Biochemist: What surface of the target does this minibinder cover?

Structural biologist: It lies across the N-terminal loop, several strands and a helix of a bacterial MqsA family antitoxin, from a type II toxin-antitoxin system. All structures and binding outcomes here are computed rather than measured.

Biochemist: The target sequence is MKCVICKHGETKPGLVTVTLERDECIIIIKKFPAEVCDNCGEYYLSDSITEQVLERAEIAVNNGAEVEIIRYAA

The 82-residue starting binder is QLPLNAEIEREIVEVDDDGEIERYLRAEVRLYPGDDRSPENRVLSGTAVLPLDSDAPPLFRLHEYPNVSASDIRRAMRRALQ

Folding the sequences together gives this model.
Amino acid sequence: MKCVICKHGETKPGLVTVTLERDECIIIIKKFPAEVCDNCGEYYLSDSITEQVLERAEIAVNNGAEVEIIRYAA
Amino acid sequence: QLPLNAEIEREIVEVDDDGEIERYLRAEVRLYPGDDRSPENRVLSGTAVLPLDSDAPPLFRLHEYPNVSASDIRRAMRRALQ
Repeated sequence: MKCVICKHGETKPGLVTVTLERDECIIIIKKFPAEVCDNCGEYYLSDSITEQVLERAEIAVNNGAEVEIIRYAA
Repeated sequence: QLPLNAEIEREIVEVDDDGEIERYLRAEVRLYPGDDRSPENRVLSGTAVLPLDSDAPPLFRLHEYPNVSASDIRRAMRRALQ
């Protein structure tokens, strides 16, 4: 896909570190599969990967974590 | 638990690739608690992207992680592409 943010690069499969903040919780997910722009580095998630990111973040928040670092096992 | 209101803005983005124009539907999604849509009350902003000139599946980008269920977020993002 052509990047719709920088409008110059092309997205390629890659692994990213996603940092999410929700109220009092900081969640860092490492090695998460994404489509990454080869020019600006912007990443995009598939529907199924988006679901997994959101589910993992919700679990960490519900467990009362203040900071959680998660490695995506792929 | 506050009710969520979705604001969805859709636009077509054209990208030039060596003289070939590729078109994408870009949908910006914003979620707000209740009826107050001031920017400081926004609980989610995200982008959904659908290629219009190919069979490639849609892609998603979240800018903020809201204090709402994952299923509600995913439903709003998918609905933005309808």

Each variant is built on the template, meaning the best binder so far. Is F60I/Y65M predicted to bind less well than the template?

Structural biologist: Binder Phe60 pairs backbones with target Leu45 and touches Ser46 and Asp47, while binder Tyr65 rests against target Leu20, Leu54 and Ala57. Yes, much weaker binding is predicted. No reliable complex emerges, so the two mutations' effects cannot be separated.

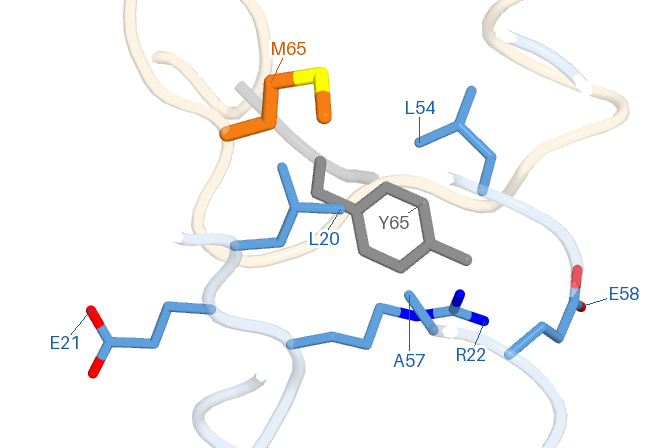
Y65M near target Leu20, Leu54 and Ala57, with the old side chain gray, the new one orange and target residues blue. Each close-up shows one of several predicted models, with close polar atoms joined by dashes; the text follows the consensus of the predictions, so the two can differ.

Biochemist: D17E/F60L/R61L: good or bad idea for binding?

Structural biologist: Besides Phe60, this replaces binder Asp17 and Arg61, which form salt bridges with target Lys2 and Glu42, respectively. Bad idea; predicted binding drops sharply. The binder's placement becomes uncertain, and no single mutation can be blamed.

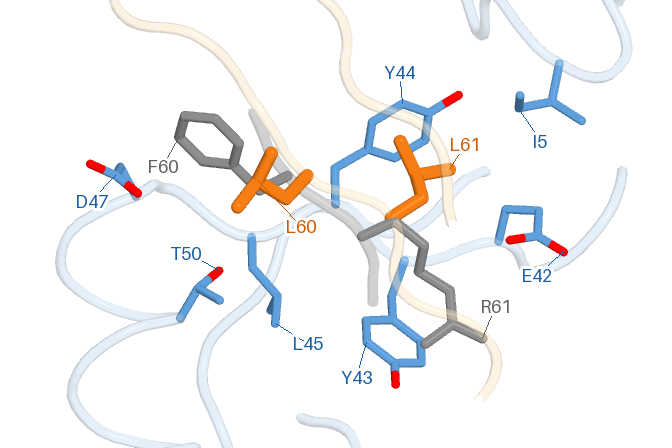
F60L/R61L beside target Glu42, Tyr43, Leu45 and Asp47.

Biochemist: How should R74L rank against the template?

Structural biologist: Arg74, on the binder's helix, forms salt bridges with target Asp47 and Glu51. The variant is predicted to rank higher and becomes the template. Leucine settles against Thr50, Glu51 and Leu54 on the target's helix, suggesting that nonpolar coverage is worth more here than those charge pairs.

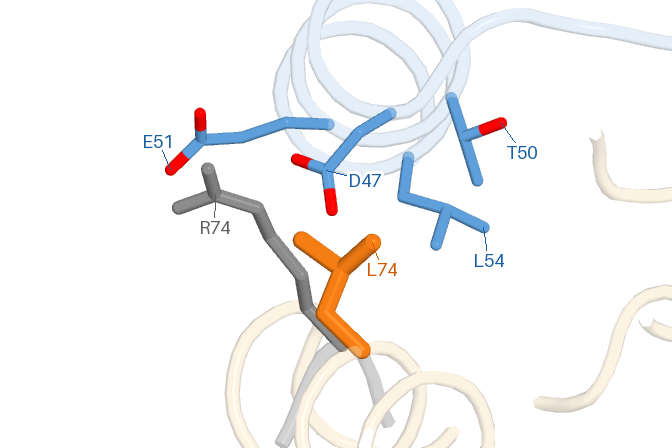
R74L with target Asp47, Thr50, Glu51 and Leu54.

Biochemist: Is F60G expected to weaken binding?

Structural biologist: Binder Phe60 still bonds to target Leu45 and leans on Asp47. Yes, a large loss is expected. Glycine retains the backbone hydrogen bond but loses the side-chain contact, and its flexibility probably loosens the binder's fourth strand.

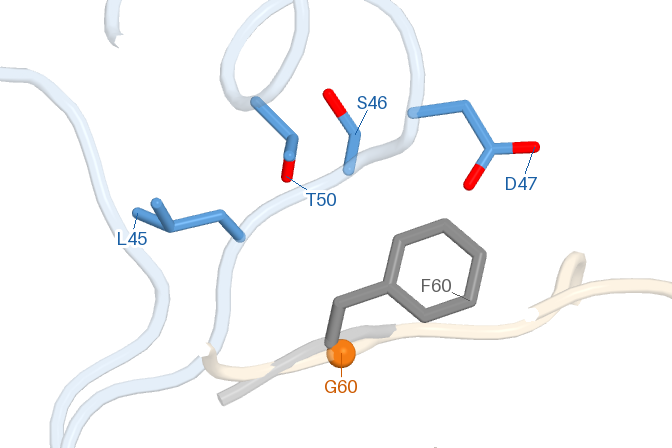
F60G beside target Leu45, Ser46, Asp47 and Thr50.

Biochemist: Is Y24K/V68N a good idea or a bad one?

Structural biologist: Binder Tyr24 covers target Met1, Lys2 and Val4 and hydrogen-bonds to the Lys2 backbone; binder Val68 has no consistent partner. A bad one; modelled binding drops. Lysine reaches the same residues without that bond, a plausible cause, though V68N may contribute.

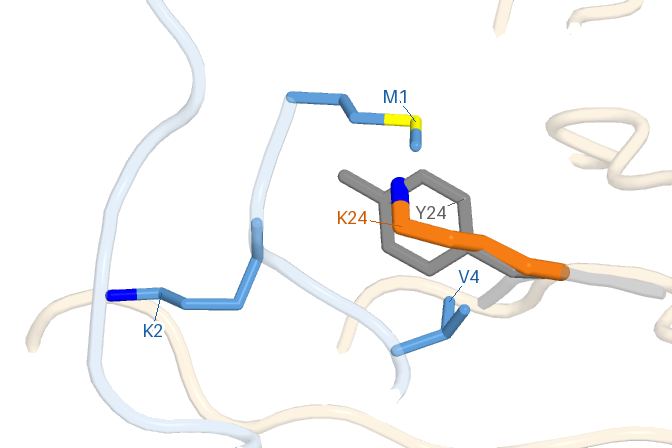
Y24K with target Met1, Lys2 and Val4.

Biochemist: Where does E22R rank?

Structural biologist: Binder Glu22, on the second strand, only grazes target Lys2. Predicted binding is level with the template, which stays. Arginine is just as peripheral, which probably explains why reversing the charge matters so little.

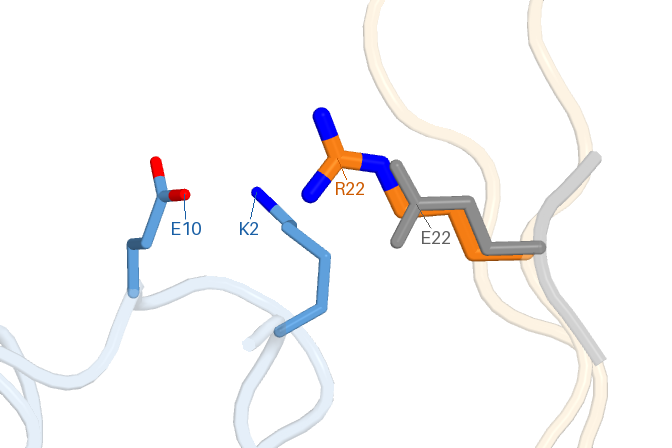
E22R near target Lys2 and Glu10.

Biochemist: Is weaker binding expected from L44F/N67G/I73A?

Structural biologist: Binder Leu44 has no lasting contact, Asn67 hydrogen-bonds to target Arg22, and binder Ile73 meets target Leu54. No, better binding is expected, and all three mutations carry forward. The new residues hardly reach the target, but binder Leu62 gains contact with target Leu20 and Thr50, and binder Arg42 gains a backbone hydrogen bond to target Arg22. Smaller residues at 67 and 73 may let their neighbors settle closer, although no mutation is isolated.

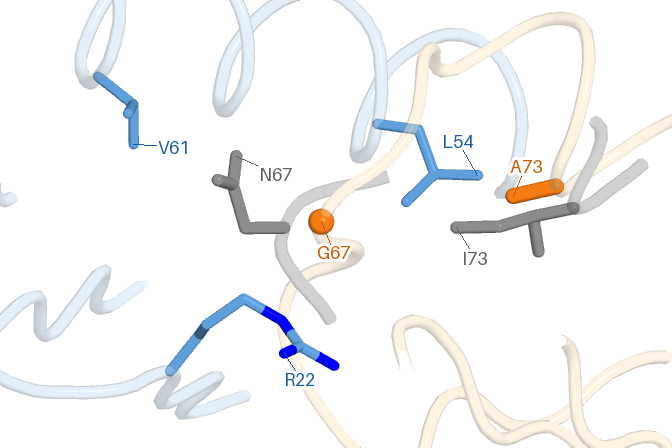
N67G/I73A with target Arg22, Leu54 and Val61.

Biochemist: R42E: good or bad for binding?

Structural biologist: Binder Arg42, in a loop, makes that backbone bond to target Arg22. Neither, really; predicted binding holds steady and the template stays. Glutamate merely brushes the same arginine, so the bond appears dispensable.

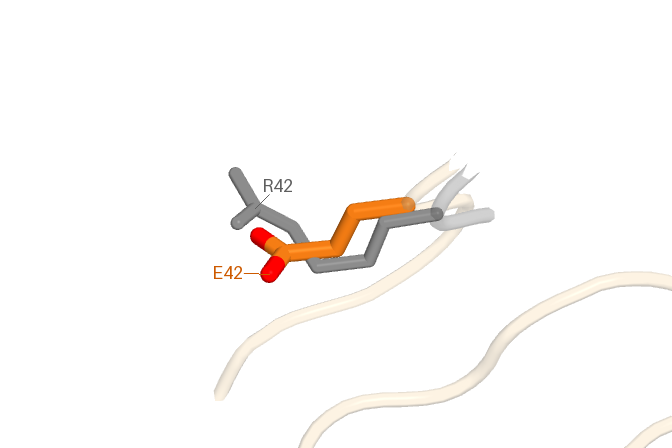
R42E, with no target residue close enough to be drawn.

Biochemist: How does L59Y/L62W compare with the template?

Structural biologist: Binder Leu59 touches target Met1, Glu35 and Tyr44, while binder Leu62 nestles among target Leu20, Thr50, Val53 and Leu54. The variant ranks far below in predicted binding. Tyrosine keeps the same partners and tryptophan adds target Val18 and Leu45, but binder Arg42 and Glu64 lose their bonds to target Arg22. The bulky indole may wedge the surfaces apart, though L59Y could share the blame.

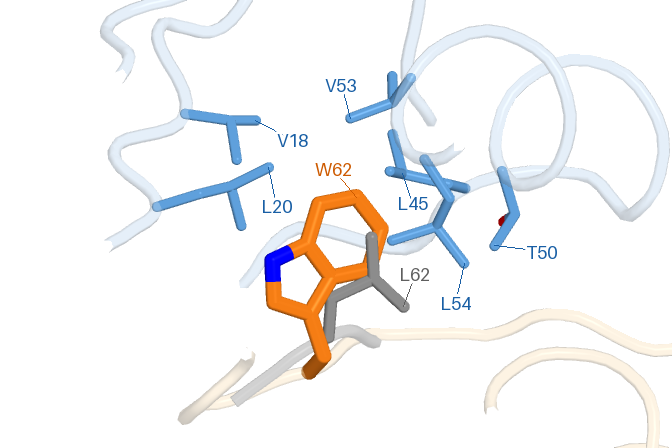
L62W among target Val18, Leu20, Leu45, Thr50, Val53 and Leu54.

Biochemist: Would P66D be expected to bind less well?

Structural biologist: Binder Pro66 sits in a loop against target Leu54. No, comparable binding is expected, and proline stays. Aspartate lies against target Arg22 instead, while binder Tyr65 loses its backbone pairing with target Glu21. New backbone bonds to target Arg22 and Tyr43 may compensate.

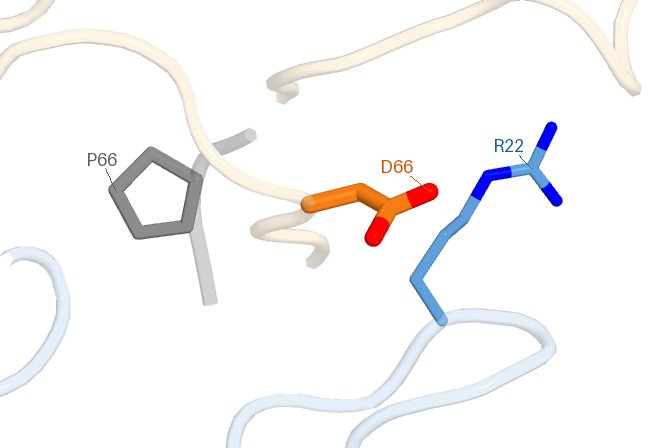
P66D near target Arg22, with the old binder laid onto the new pose.

Biochemist: Is E14D helpful or harmful?

Structural biologist: Binder Glu14, on the first strand, scarcely reaches target Lys7. Neither; computed binding holds steady, leaving the template unchanged. Aspartate preserves both the charge and the marginal contact, so presumably little is at stake.

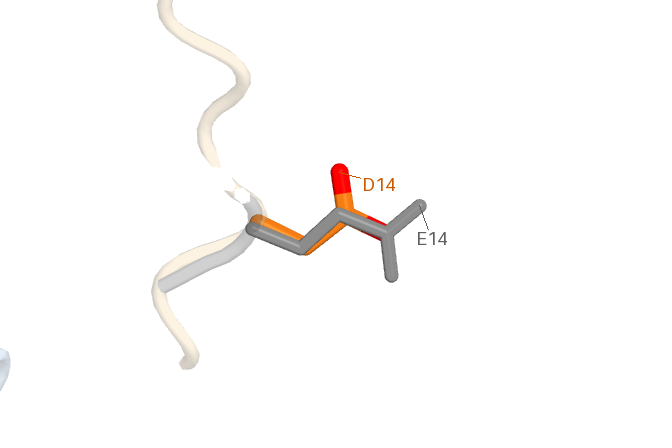
E14D, with no target residue within drawing distance.

Biochemist: Where should Y24D be placed against the template?

Structural biologist: Binder Tyr24 spans target Met1, Lys2 and Val4, bonding to the Lys2 backbone. The prediction puts this variant below the template. Aspartate keeps only the Val4 contact. Together with the lysine variant, this suggests that the target's N-terminal loop suits a broad ring bearing a hydroxyl.

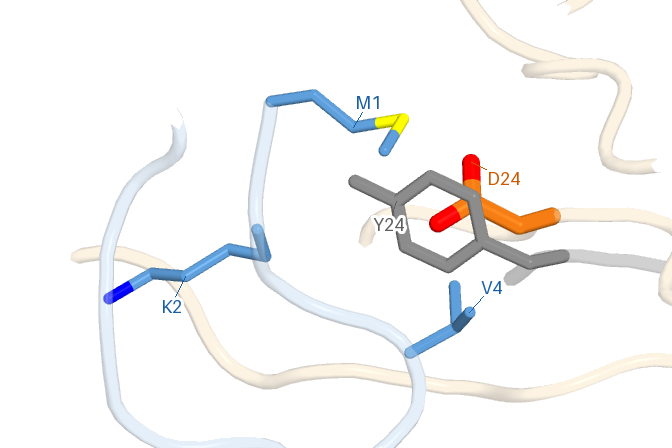
Y24D beside target Met1, Lys2 and Val4.

Biochemist: Would one anticipate a loss with F60V/E64K?

Structural biologist: Binder Phe60 pairs with target Leu45 and now contacts Asp47 and Thr50; binder Glu64 forms a salt bridge with target Arg22. Yes, far weaker binding is predicted, with no dependable binding mode. Removing the ring and putting a positive charge near that arginine could both hurt.

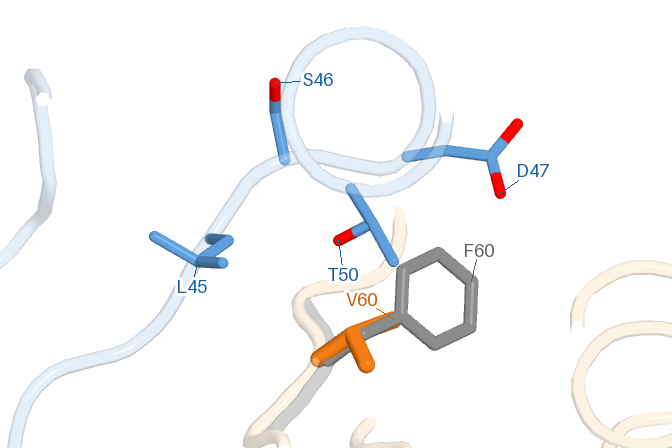
F60V near target Leu45, Ser46, Asp47 and Thr50.

Biochemist: D17K/V43G: good idea or bad?

Structural biologist: Binder Asp17 pairs its charge with target Lys2, and binder Val43 makes a backbone hydrogen bond to target Arg22. Neither; modelled binding is about the same, so the template stands. The new lysine still touches target Lys2, but both bonds disappear. They may be minor, or offset by gains such as a backbone bond between binder Leu62 and target Tyr43.

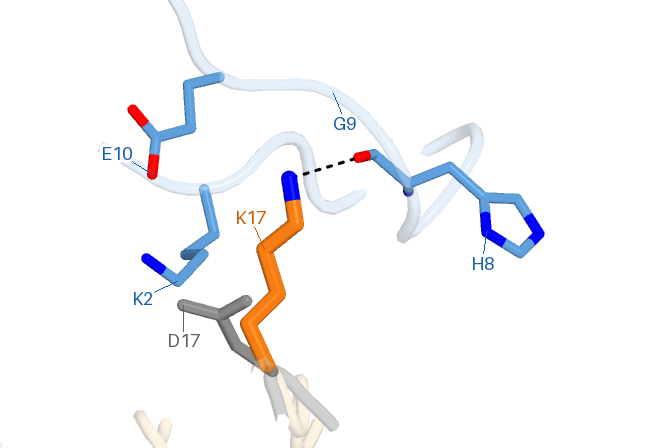
D17K with target Lys2, His8, Gly9 and Glu10.

Biochemist: How should L62W/S69K/M77T be ranked?

Structural biologist: Binder Leu62 occupies the patch around target Leu20 and Leu54, whereas binder Ser69 and Met77 just skim target Glu58 and Thr50, respectively. Far below the template in predicted binding. There is no trustworthy complex to inspect, but tryptophan at 62 recurs in a large loss, making crowding a reasonable suspicion.

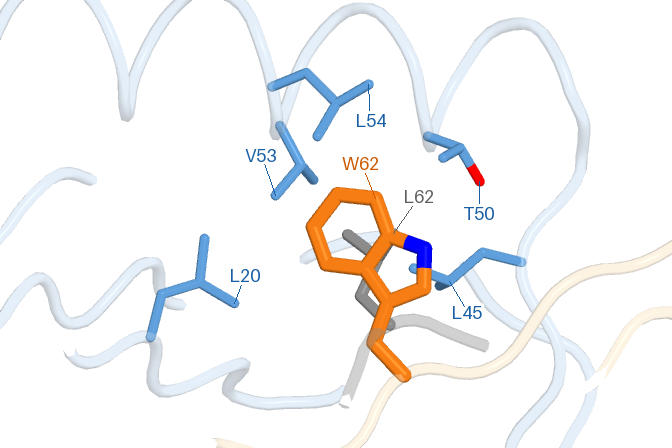
L62W near target Leu20, Leu45, Thr50, Val53 and Leu54.

Biochemist: Is L62R expected to bind less well?

Structural biologist: This replaces only the binder leucine lying against target Leu20, Thr50, Val53 and Leu54. Yes, much weaker binding is expected. The binder cannot be placed reliably, probably because a long, charged side chain is costly to bury in so nonpolar a site.

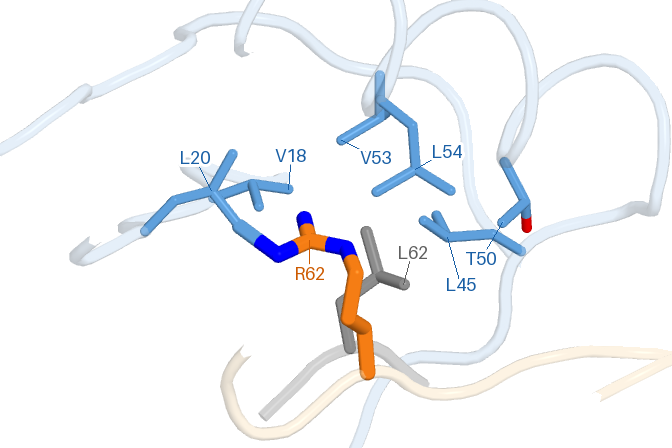
L62R among target Leu20, Thr50, Val53 and Leu54.

Biochemist: Is V43A/R61Y good or bad for binding?

Structural biologist: Binder Val43 bonds through its backbone to target Arg22. Binder Arg61 forms a salt bridge with target Glu42, bonds to the Tyr43 backbone and touches Tyr44. Bad; predicted binding falls. Alanine hardly meets target Arg22, and tyrosine rests on target Glu42 and Tyr43 without either polar bond. Since an earlier variant tolerates glycine at 43, R61Y is the likelier cause.

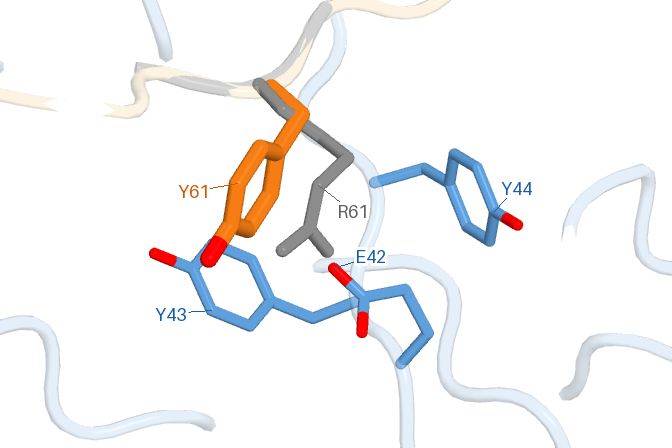
R61Y beside target Glu42, Tyr43 and Tyr44.

Biochemist: Where does A73L stand against the template?

Structural biologist: Binder Ala73, in the helix, lightly brushes target Leu54. The variant is predicted to rank lower. Leucine makes fuller contact there, but binder Arg42 and Glu64 lose their bonds to target Arg22. Extra bulk may shift the binder, consistent with the earlier gain by the variant containing I73A.

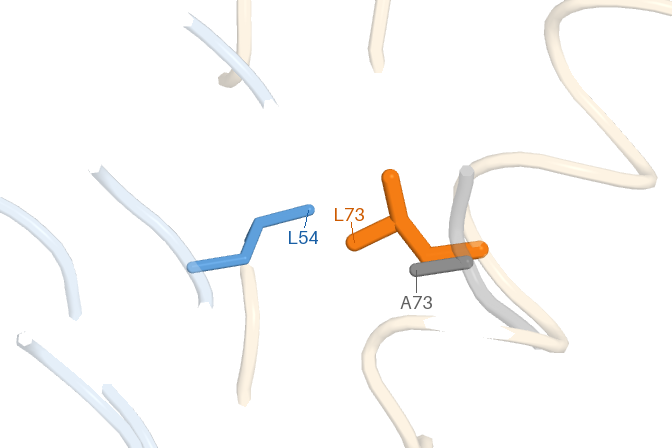
A73L next to target Leu54.

Biochemist: Is V43R/Y65L predicted to bind less well?

Structural biologist: Binder Val43 and Tyr65 both make backbone bonds to target Arg22; the tyrosine also pairs backbones with target Glu21 and contacts Leu20, Arg22, Ala57, Glu58 and Val61. No, far better binding is predicted, and this becomes the template. Those backbone bonds persist, while leucine exchanges target Ala57 and Glu58 for contact with Glu21, Cys25 and Ile27. Binder Arg61 also reaches target Ile5. Leucine may fit the nonpolar face of the target's strands more snugly, though the share due to V43R is unresolved.

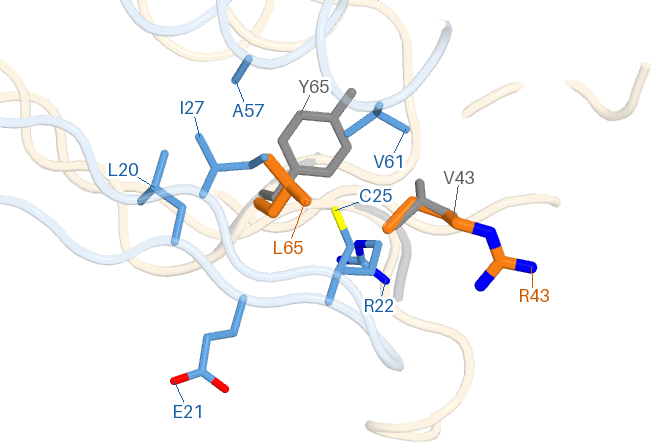
V43R/Y65L with target Leu20, Glu21, Arg22, Cys25, Ile27 and Val61.

Biochemist: Which design is best overall?

Structural biologist: The one carrying V43R/L44F/Y65L/N67G/I73A/R74L. It has a confidently modelled interface and is predicted to bind far better than the start. Its sequence is QLPLNAEIEREIVEVDDDGEIERYLRAEVRLYPGDDRSPENRRFSGTAVLPLDSDAPPLFRLHELPGVSASDALRAMRRALQ

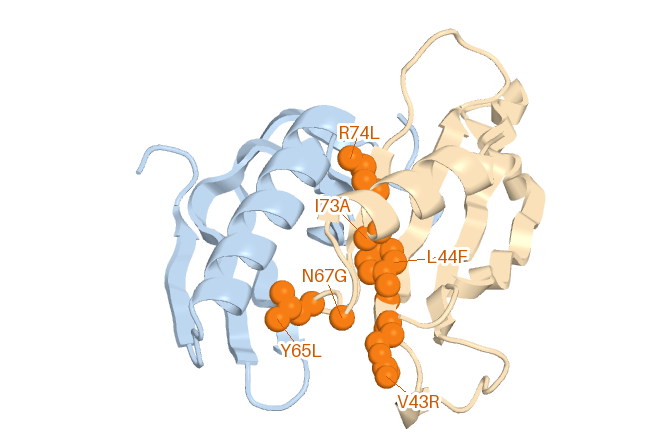
The final complex, with the target pale blue, the binder pale orange and side chains that differ from the start as orange spheres.

Biochemist: So what does this target want from a binder?

Structural biologist: The predictions favor a binder strand hydrogen-bonded along target Tyr43 to Leu45. On that binder strand, they favor phenylalanine at 60, arginine at 61 to meet target Glu42, and leucine at 62 against target Leu20, Val53 and Leu54. Binder Tyr24 covers the target's N-terminal loop, and binder Leu74 covers its helix. The predictions also favor a small residue at binder position 73 and leucine at 65, though that leucine appears only alongside V43R.

Binder positions 14, 17, 22, 42 and 66 appear tolerant of the changes tried. The predictions argue against losing the rings at 24 and 60, giving up the polar bonds at 61, introducing charge or a large ring at 62, and adding bulk at 73.